# Mutating a minibinder against a PrcB-like protein

The target was the protease stability complex PrcB-like protein from Thermoactinomycetaceae.

Target sequence: MEGDHKGERFLYRVLSVKEQKKLPKSLKTWLESIRAERGVHQYRHRGVLYLVIAAGMKPNPGHSLELTRVKKEGGTVELSIREKVPGAGRMHPQVISYPCLVIRVKGAVPRVVHAGTGKAFAKGGGSA

Starting binder: SLEEEERERAAEALDILIEILEEAREALDAGEDISVDYQDPLNRAFDRMEELADGSEEVDDMAEELFDAVFEESAEAIDRLIERARRARQ

Modelled complex:
């Protein structure tokens, strides 16, 4: 193919918990309202997209989400997410948690998929 | 004192901000697609600034402007932000 490099303009920042606490109040209120609902949620603020990937309500704090890959190709961006479960034999407090990733994005709106399978993250298939 | 430590940490965070802005400006001048290929340097700078200046609204605001300026590939926005950061540093 021609030497045409077609990198998509796309910048992202996965926000730490500290950074999330600094967000505008309206965005923090919205975040609290959606993080119990498993899925991919979007909030636009001043030309920036905040993408929230929520695992939904979990019975303990041993659950988490990890961004494992960002793939940019042909006008599309794909985020791969690994959902981590508590390790076998580990004891966790019985405290409900709402694991999520909050990602500040500019540029293309990414597709969000499960790492490994490549299937779309979201659209609650019940308990799996 | 606590106030003096906070000022010193904010000043250090501003130095990091100026450094990354100057590097981004040089990359832009060299013809690099900084809105495409500058993700890792940006994230490292954000991490360092966050560790130093937790709670500084001015630093946080400028960090958001850095993100926007790099995405827009705007030499003018980068230059304005460097000037603002230097004034805040004084």
């Amino acid at each position: 193919m021609e030497g045409d490099h077609k990198g998509e303009r796309f910048l992202y920042r996965v926000l730490s918990v500290k950074e999330q606490k600094k967000l505008p109040k309206s965005l923090k209120t919205w975040l609290e309202s959606i993080r119990a609902e498993r899925g991919v949620h979007q909030y636009r603020h001043r030309g920036v997209l905040y993408l929230v990937i929520a695992a939904g309500m979990k019975p303990n704090p041993g659950h988490s989400l990890e961004l494992t890959r960002v793939k940019k190709e042909g006008g599309t961006v794909e985020l791969s997410i690994r959902e981590k479960v508590p390790g076998a034999g580990r004891m966790h407090p019985q405290v409900i948690s709402y694991p999520c990733l909050v990602i500040r994005v500019k540029g293309a709106v990414p597709r969000v998929v499960h790492a490994g399978t490549g299937k779309a993250f979201a659209k609650g298939g019940g308990s799996a | 004192s606590l106030e003096e430590e906070e000022r010193e940490r904010a000043a250090e965070a501003l130095d990091i901000l100026i450094e990354i802005l100057e590097e981004a400006r040089e990359a832009l001048d060299a013809g690099e697609d900084i809105s495409v290929d500058y993700q890792d340097p940006l994230n490292r700078a954000f991490d360092r600034m966050e560790e130093l200046a937790d709670g500084s609204e001015e630093v946080d605001d400028m960090a958001e402007e850095l993100f926007d300026a790099v995405f827009e590939e705007s030499a003018e926005a980068i230059d304005r932000l460097i000037e603002r950061a230097r004034r805040a540093r004084q």

Every statement about binding here rests on computed assessments of predicted structures, with nothing measured.

## Step 1: Phe46→Leu

After Phe46→Leu, the binder showed a gain in predicted affinity over the starting design. Both side chains, on helix 2, rested against target Arg13. With leucine, binder Asn43 also packed against Arg13 and hydrogen-bonded to it and to the target's Tyr12 backbone, although binder Ser35 lost its hydrogen bonds. The smaller residue may have let Asn43 settle closer. This variant became the baseline.

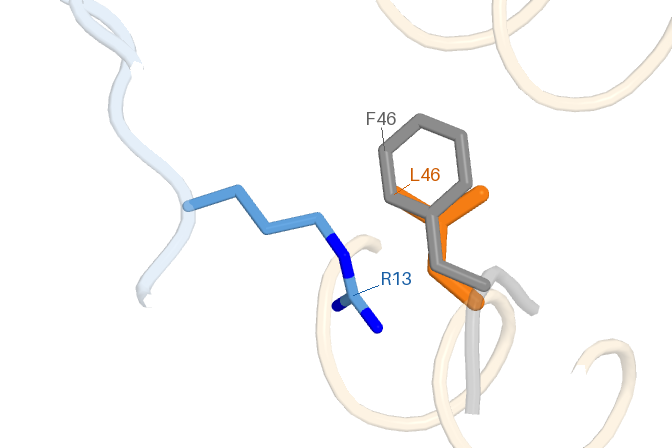
Phe46→Leu beside target Arg13, with the old side chain gray, the new one orange and the target blue. Here and below, any dashes link polar atoms that lie close in one sampled model; a bond that most other predictions lack is treated as absent in the text.

## Step 2: Ser35→Pro

Predicted binding after Ser35→Pro was worse than the baseline's, and serine stayed. On helix 2, it had grazed target Arg9, Phe10 and Leu11, whereas proline grazed only Arg9. Binder Glu72 also lost its backbone hydrogen bond to that arginine. Proline's rigidity may have disturbed the local fit.

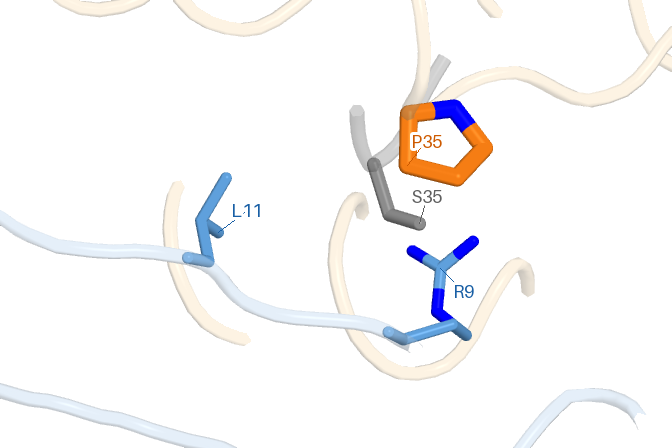
Ser35→Pro with target Arg9 and Leu11.

## Step 3: Met49→Ile/Met62→Leu/Phe67→Met

Computationally, the binder carrying Met49→Ile/Met62→Leu/Phe67→Met bound far less favorably than the baseline and was dropped. Positions 49 and 62 made no lasting target contact before or after. On helix 3, Phe67 had lain against target Leu11, Tyr12, Arg104 and Lys106, while methionine reached only Arg13. Changes within the binder could also have mattered, so no single mutation can be blamed.

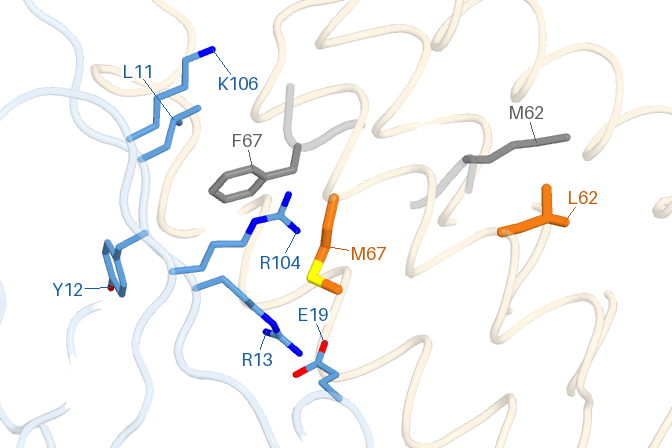
Phe67→Met and Met62→Leu with target residues including Leu11, Arg13 and Arg104.

## Step 4: Ala24→Ile

Set against the baseline, the Ala24→Ile variant was about equal in predicted binding. Neither residue, on helix 1, engaged the target. A new hydrogen bond from binder Gln39 to the target's Phe10 backbone brought no evident benefit, and alanine was retained.

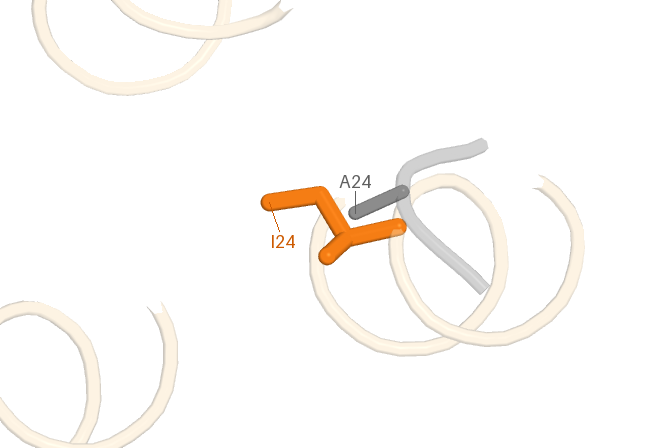
Ala24→Ile, with no target residue near enough to draw.

## Step 5: Phe67→Trp

Swapping in Phe67→Trp gave a weaker predicted binder, which was set aside. Tryptophan kept phenylalanine's partners and added target Arg13, but binder Asn43 stopped packing against that arginine. The larger ring may have crowded an arrangement that already fitted.

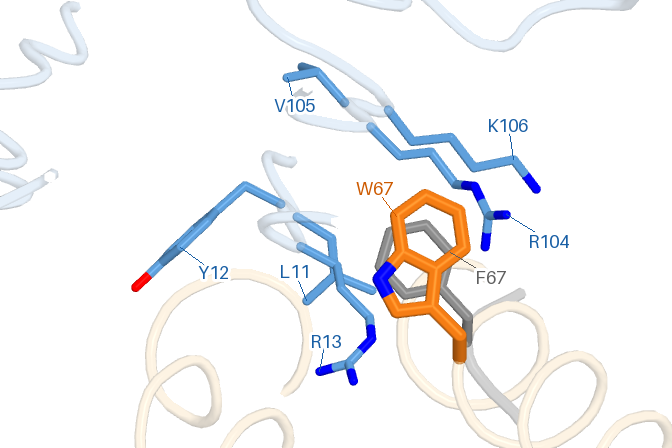
Phe67→Trp with target residues including Tyr12, Arg13 and Arg104.

## Step 6: Glu73→Asp

After Glu73→Asp, predicted affinity was level with the baseline, which stayed unchanged. The glutamate, in a binder loop, had formed a salt bridge with target Arg9, which the shorter aspartate hardly reached. This bridge appeared dispensable, perhaps because binder Glu72 also paired with Arg9.

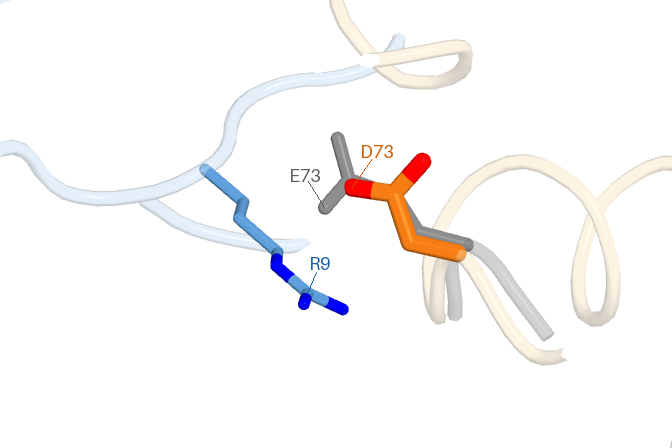
Glu73→Asp with target Arg9.

## Step 7: Phe71→Gln

Modelled binding after Phe71→Gln was far worse than the baseline's. The ring, on helix 3, had covered target Arg9, Leu11, Lys106 and Gly107, of which glutamine kept only Leu11 and Lys106. A polar amide probably replaced that broad nonpolar surface poorly, and a new salt bridge between binder Glu64 and target Arg104 did not compensate. Phenylalanine stayed.

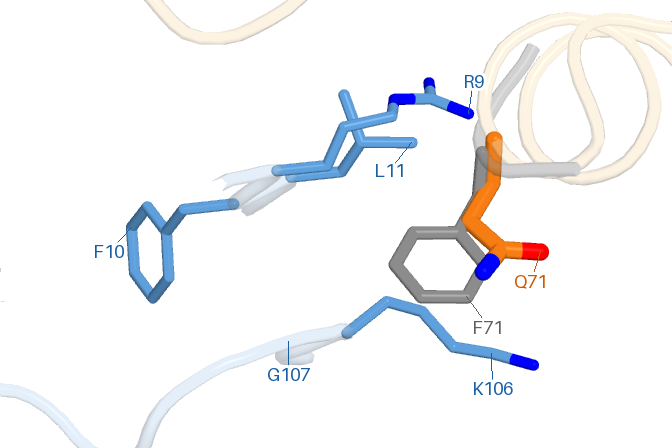
Phe71→Gln with target Arg9, Phe10, Leu11, Lys106 and Gly107.

## Step 8: Gln39→Asp/Val70→Leu/Phe71→Met

In the computation, Gln39→Asp/Val70→Leu/Phe71→Met bound much less favorably than the baseline and was discarded. All three original residues had touched target Leu11, and Gln39 had hydrogen-bonded to the target's Tyr12 backbone. The variant could not be placed reliably, so its contacts are unknown. Disturbing several neighbors of Leu11 at once is a plausible cause.

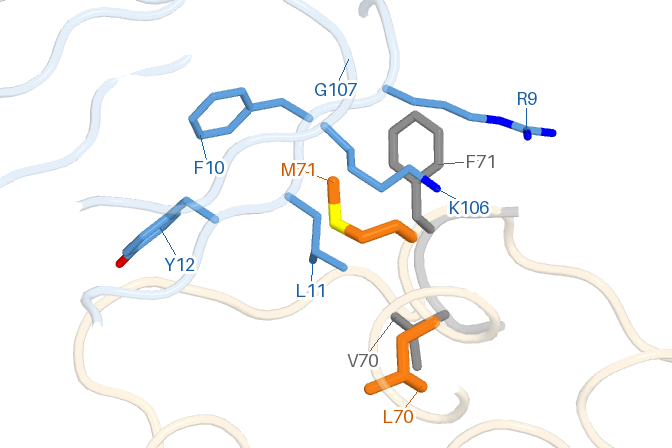
Phe71→Met and Val70→Leu laid onto the earlier pose, with target residues including Arg9, Leu11 and Lys106.

## Step 9: Leu46→Trp/Phe71→Met/Glu73→Arg

Compared with the baseline, Leu46→Trp/Phe71→Met/Glu73→Arg was far inferior in predicted binding and was not kept. Tryptophan still leaned on target Arg13, and methionine retained the ring's partners except target Gly107. Arg73 replaced a salt bridge with a positive charge close to target Arg9. Bulk, reduced packing and repulsion could each have contributed.

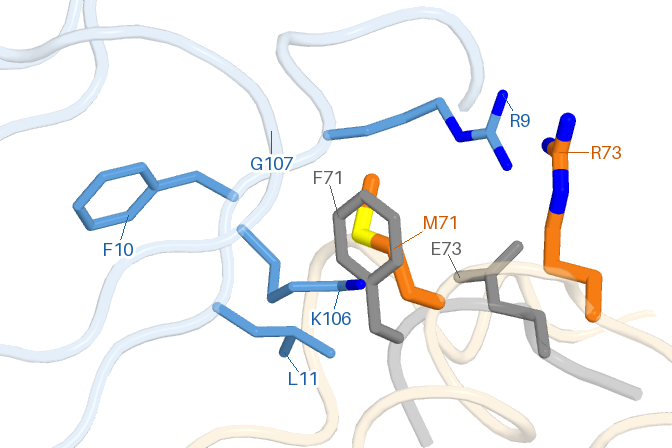
Phe71→Met and Glu73→Arg with target residues including Arg9, Leu11 and Gly107.

## Step 10: Leu42→Ile/Phe67→Tyr/Glu72→Ile

With Leu42→Ile/Phe67→Tyr/Glu72→Ile swapped in, the binder ended up far weaker in prediction, and the baseline stood. Leu42 on helix 2 and Phe67 on helix 3 had shared target Leu11, while Glu72 had paired with target Arg9. The mutations changed branching, added a hydroxyl and removed a charge, but no trustworthy pose emerged to show what mattered.

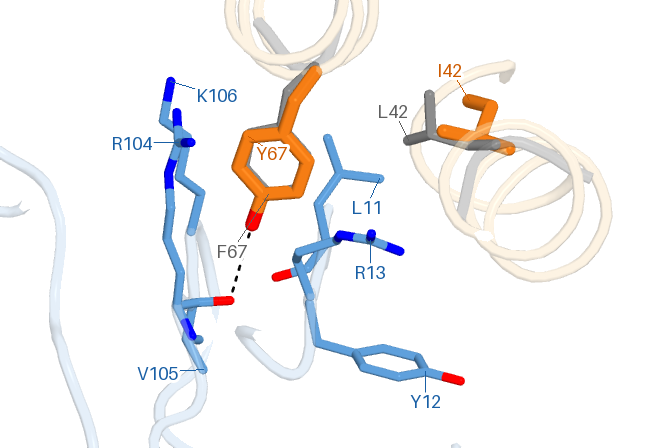
Phe67→Tyr and Leu42→Ile with target residues including Leu11, Tyr12 and Arg104.

## Step 11: Glu50→Leu

After Glu50→Leu, the binder roughly matched the baseline in predicted affinity. On helix 2, glutamate had made a salt bridge to target Arg13 and a hydrogen bond to target Ser16, but sat near the target's like-charged Glu19. Leucine merely touched Glu19. Lost attraction and relieved repulsion may have cancelled, and Glu50 remained.

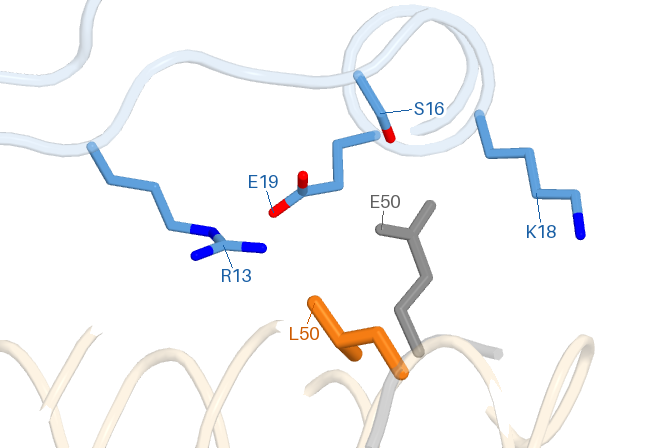
Glu50→Leu with target Arg13, Ser16, Lys18 and Glu19.

## Step 12: Asp47→Glu

Computed binding after Asp47→Glu was much worse than the baseline's, so aspartate stayed. Its salt bridge from helix 2 to target Arg13 dwindled to a glancing contact with glutamate. Binder Asn43 also lost its packing against Arg13 and its hydrogen bond to the target's Tyr12 backbone. Since charge was conserved, one extra methylene apparently upset the geometry of this network.

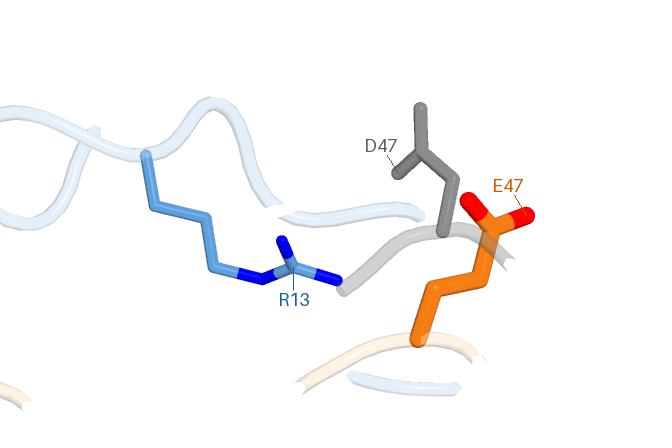
Asp47→Glu with target Arg13.

## Step 13: Leu46→Ala

Computationally, the binder carrying Leu46→Ala bound far less favorably than the baseline and was dropped. Alanine scarcely reached target Arg13, and binder Phe67 lost contact with target Tyr12, Arg104 and Lys106. Leucine had now outperformed both a larger and a smaller residue, suggesting that this site needed intermediate bulk.

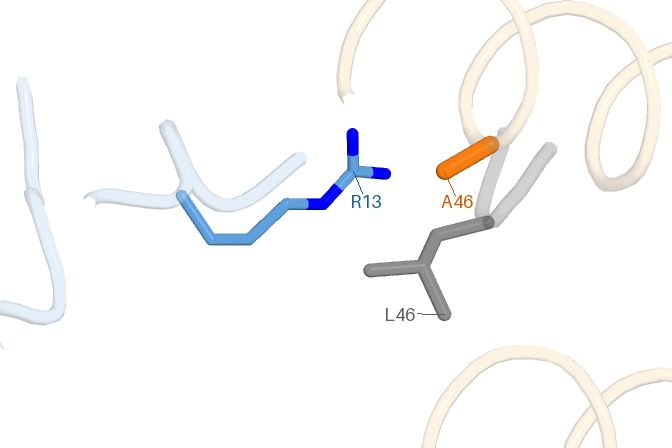
Leu46→Ala with target Arg13.

## Step 14: Ser35→Trp

The Ser35→Trp variant was inferior to the baseline in modelled binding and was not adopted. Where serine had made only light contact, tryptophan spread over target Glu8, Arg9, Phe10 and Lys72. These added contacts do not explain the loss, although covering charged groups can cost them favorable interactions with water.

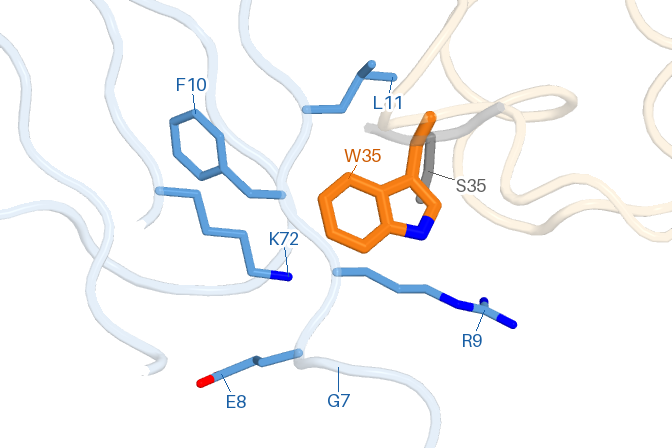
Ser35→Trp with target residues including Glu8, Arg9, Phe10 and Lys72.

## Step 15: Val36→Trp/Val70→Lys/Phe71→Tyr

Introducing Val36→Trp/Val70→Lys/Phe71→Tyr left a far weaker predicted binder, and the baseline held. Trp36, on helix 2, packed against target Phe10 and Lys72 in place of a backbone hydrogen bond to Lys72. Tyr71 kept phenylalanine's partners. Binder positions 70 and 42, however, both lost target Leu11. Weaker nonpolar packing there is a possible cause, though no mutation was isolated.

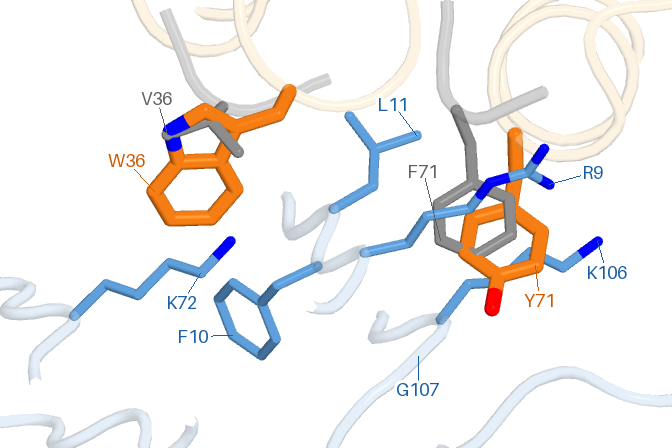
Phe71→Tyr and Val36→Trp with target residues including Phe10, Leu11 and Lys72.

## Step 16: Phe67→Lys

After Phe67→Lys, the binder showed a large loss in predicted affinity and was discarded. No dependable pose was found. The ring had sat against target Leu11 and Tyr12 and the positive Arg104 and Lys106, where lysine would probably sacrifice packing and add repulsion.

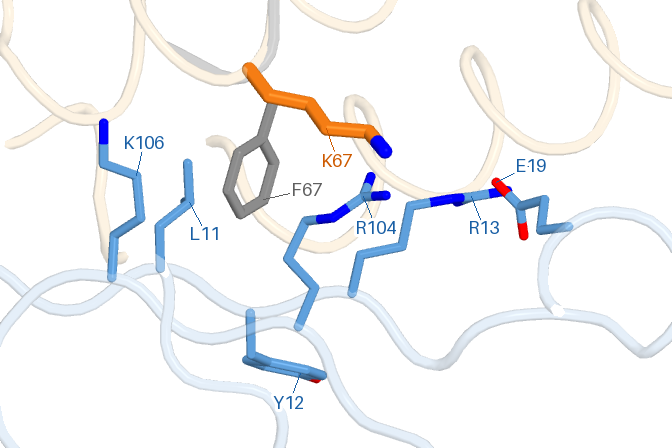
Phe67→Lys laid onto the earlier pose, with target residues including Leu11, Arg104 and Lys106.

## Step 17: Tyr38→Leu/Gln39→Asn/Glu64→Gln

Predicted binding after Tyr38→Leu/Gln39→Asn/Glu64→Gln was better than the baseline's, and all three mutations were carried forward. On helix 2, Asn39 preserved glutamine's packing against target Leu11 and Tyr12 and its hydrogen bond to the Tyr12 backbone. Positions 38 and 64 had no persistent target contact in either form. The contacts neither explain the gain nor single out a mutation.

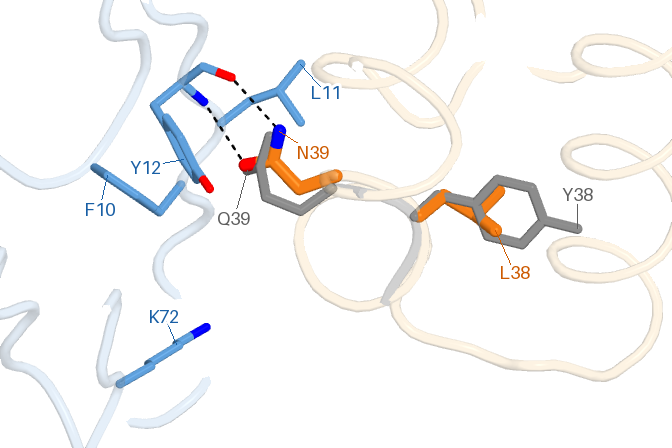
Gln39→Asn and Tyr38→Leu with target Phe10, Leu11, Tyr12 and Lys72.

## Step 18: Phe67→Met

Computationally, the binder carrying Phe67→Met bound more favorably than the new baseline, and the mutation was kept. The pose shifted: position 67 retained target Arg104 but exchanged Leu11, Tyr12 and Lys106 for Arg13, Leu15 and Glu19. Binder Asp33 gained a salt bridge to target Arg9, while binder Glu50 lost its bridge to Arg13. Against target Leu11, binder Ser35 gained packing and Leu42 lost it.

Flexible methionine may have allowed a better overall seating. The same mutation had accompanied a large predicted loss in step 3, which suggests that its companions there, or the different background, mattered.

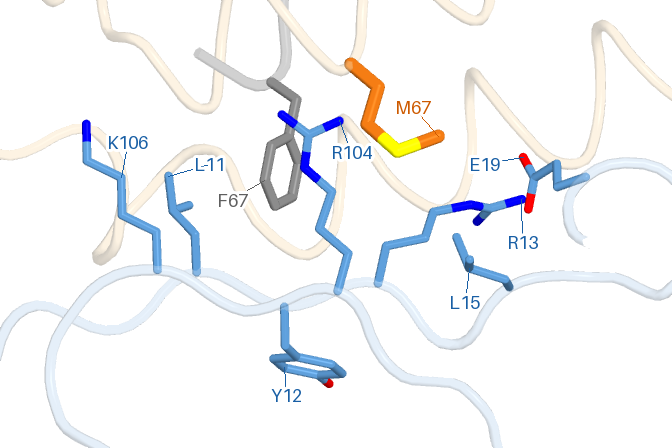
Phe67→Met with target residues including Leu11, Arg13, Leu15, Glu19 and Arg104.

## The resulting design

The best design carried Tyr38→Leu/Gln39→Asn/Phe46→Leu/Glu64→Gln/Phe67→Met. It was predicted to bind far better than the start, with a confidently modelled interface.

Final binder: SLEEEERERAAEALDILIEILEEAREALDAGEDISVDLNDPLNRALDRMEELADGSEEVDDMAQELMDAVFEESAEAIDRLIERARRARQ

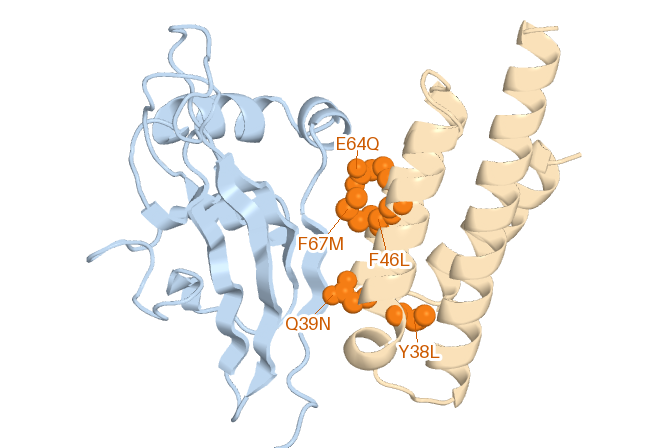
The final complex, with the target pale blue, the binder pale orange and side chains changed from the start as orange spheres.

## What this target wants from a binder

The predictions favored binder helices 2 and 3 lying across the target strands that carry Leu11 to Arg13 and Arg104 to Lys106. Around target Arg13, they preferred a medium-sized nonpolar leucine at binder position 46 and a short acidic aspartate at 47. Alongside these, amides at 39 and 43 hydrogen-bonded to the target's Tyr12 backbone.

On helix 3, they favored phenylalanine at 71, which spanned both strands in the final pose, and a nonpolar residue at 67, with methionine preferred in the final background. Acidic binder residues met the surrounding positive charges of the target: Asp33 and Glu73 paired with Arg9, Glu73 also with Lys106, Asp68 with Arg104, and Asp54 and Asp60 with Lys18. Most of these pairs were not tested individually, and the single mutations at binder positions 24, 50 and 73 made little difference.

The predictions argued against shrinking binder position 46 to alanine, lengthening the acid at 47, placing glutamine at 71, using lysine or tryptophan at 67, and putting proline or tryptophan at 35. Overall, they favored side chains of fitting length and shape over bulky ones that simply touched more of the target.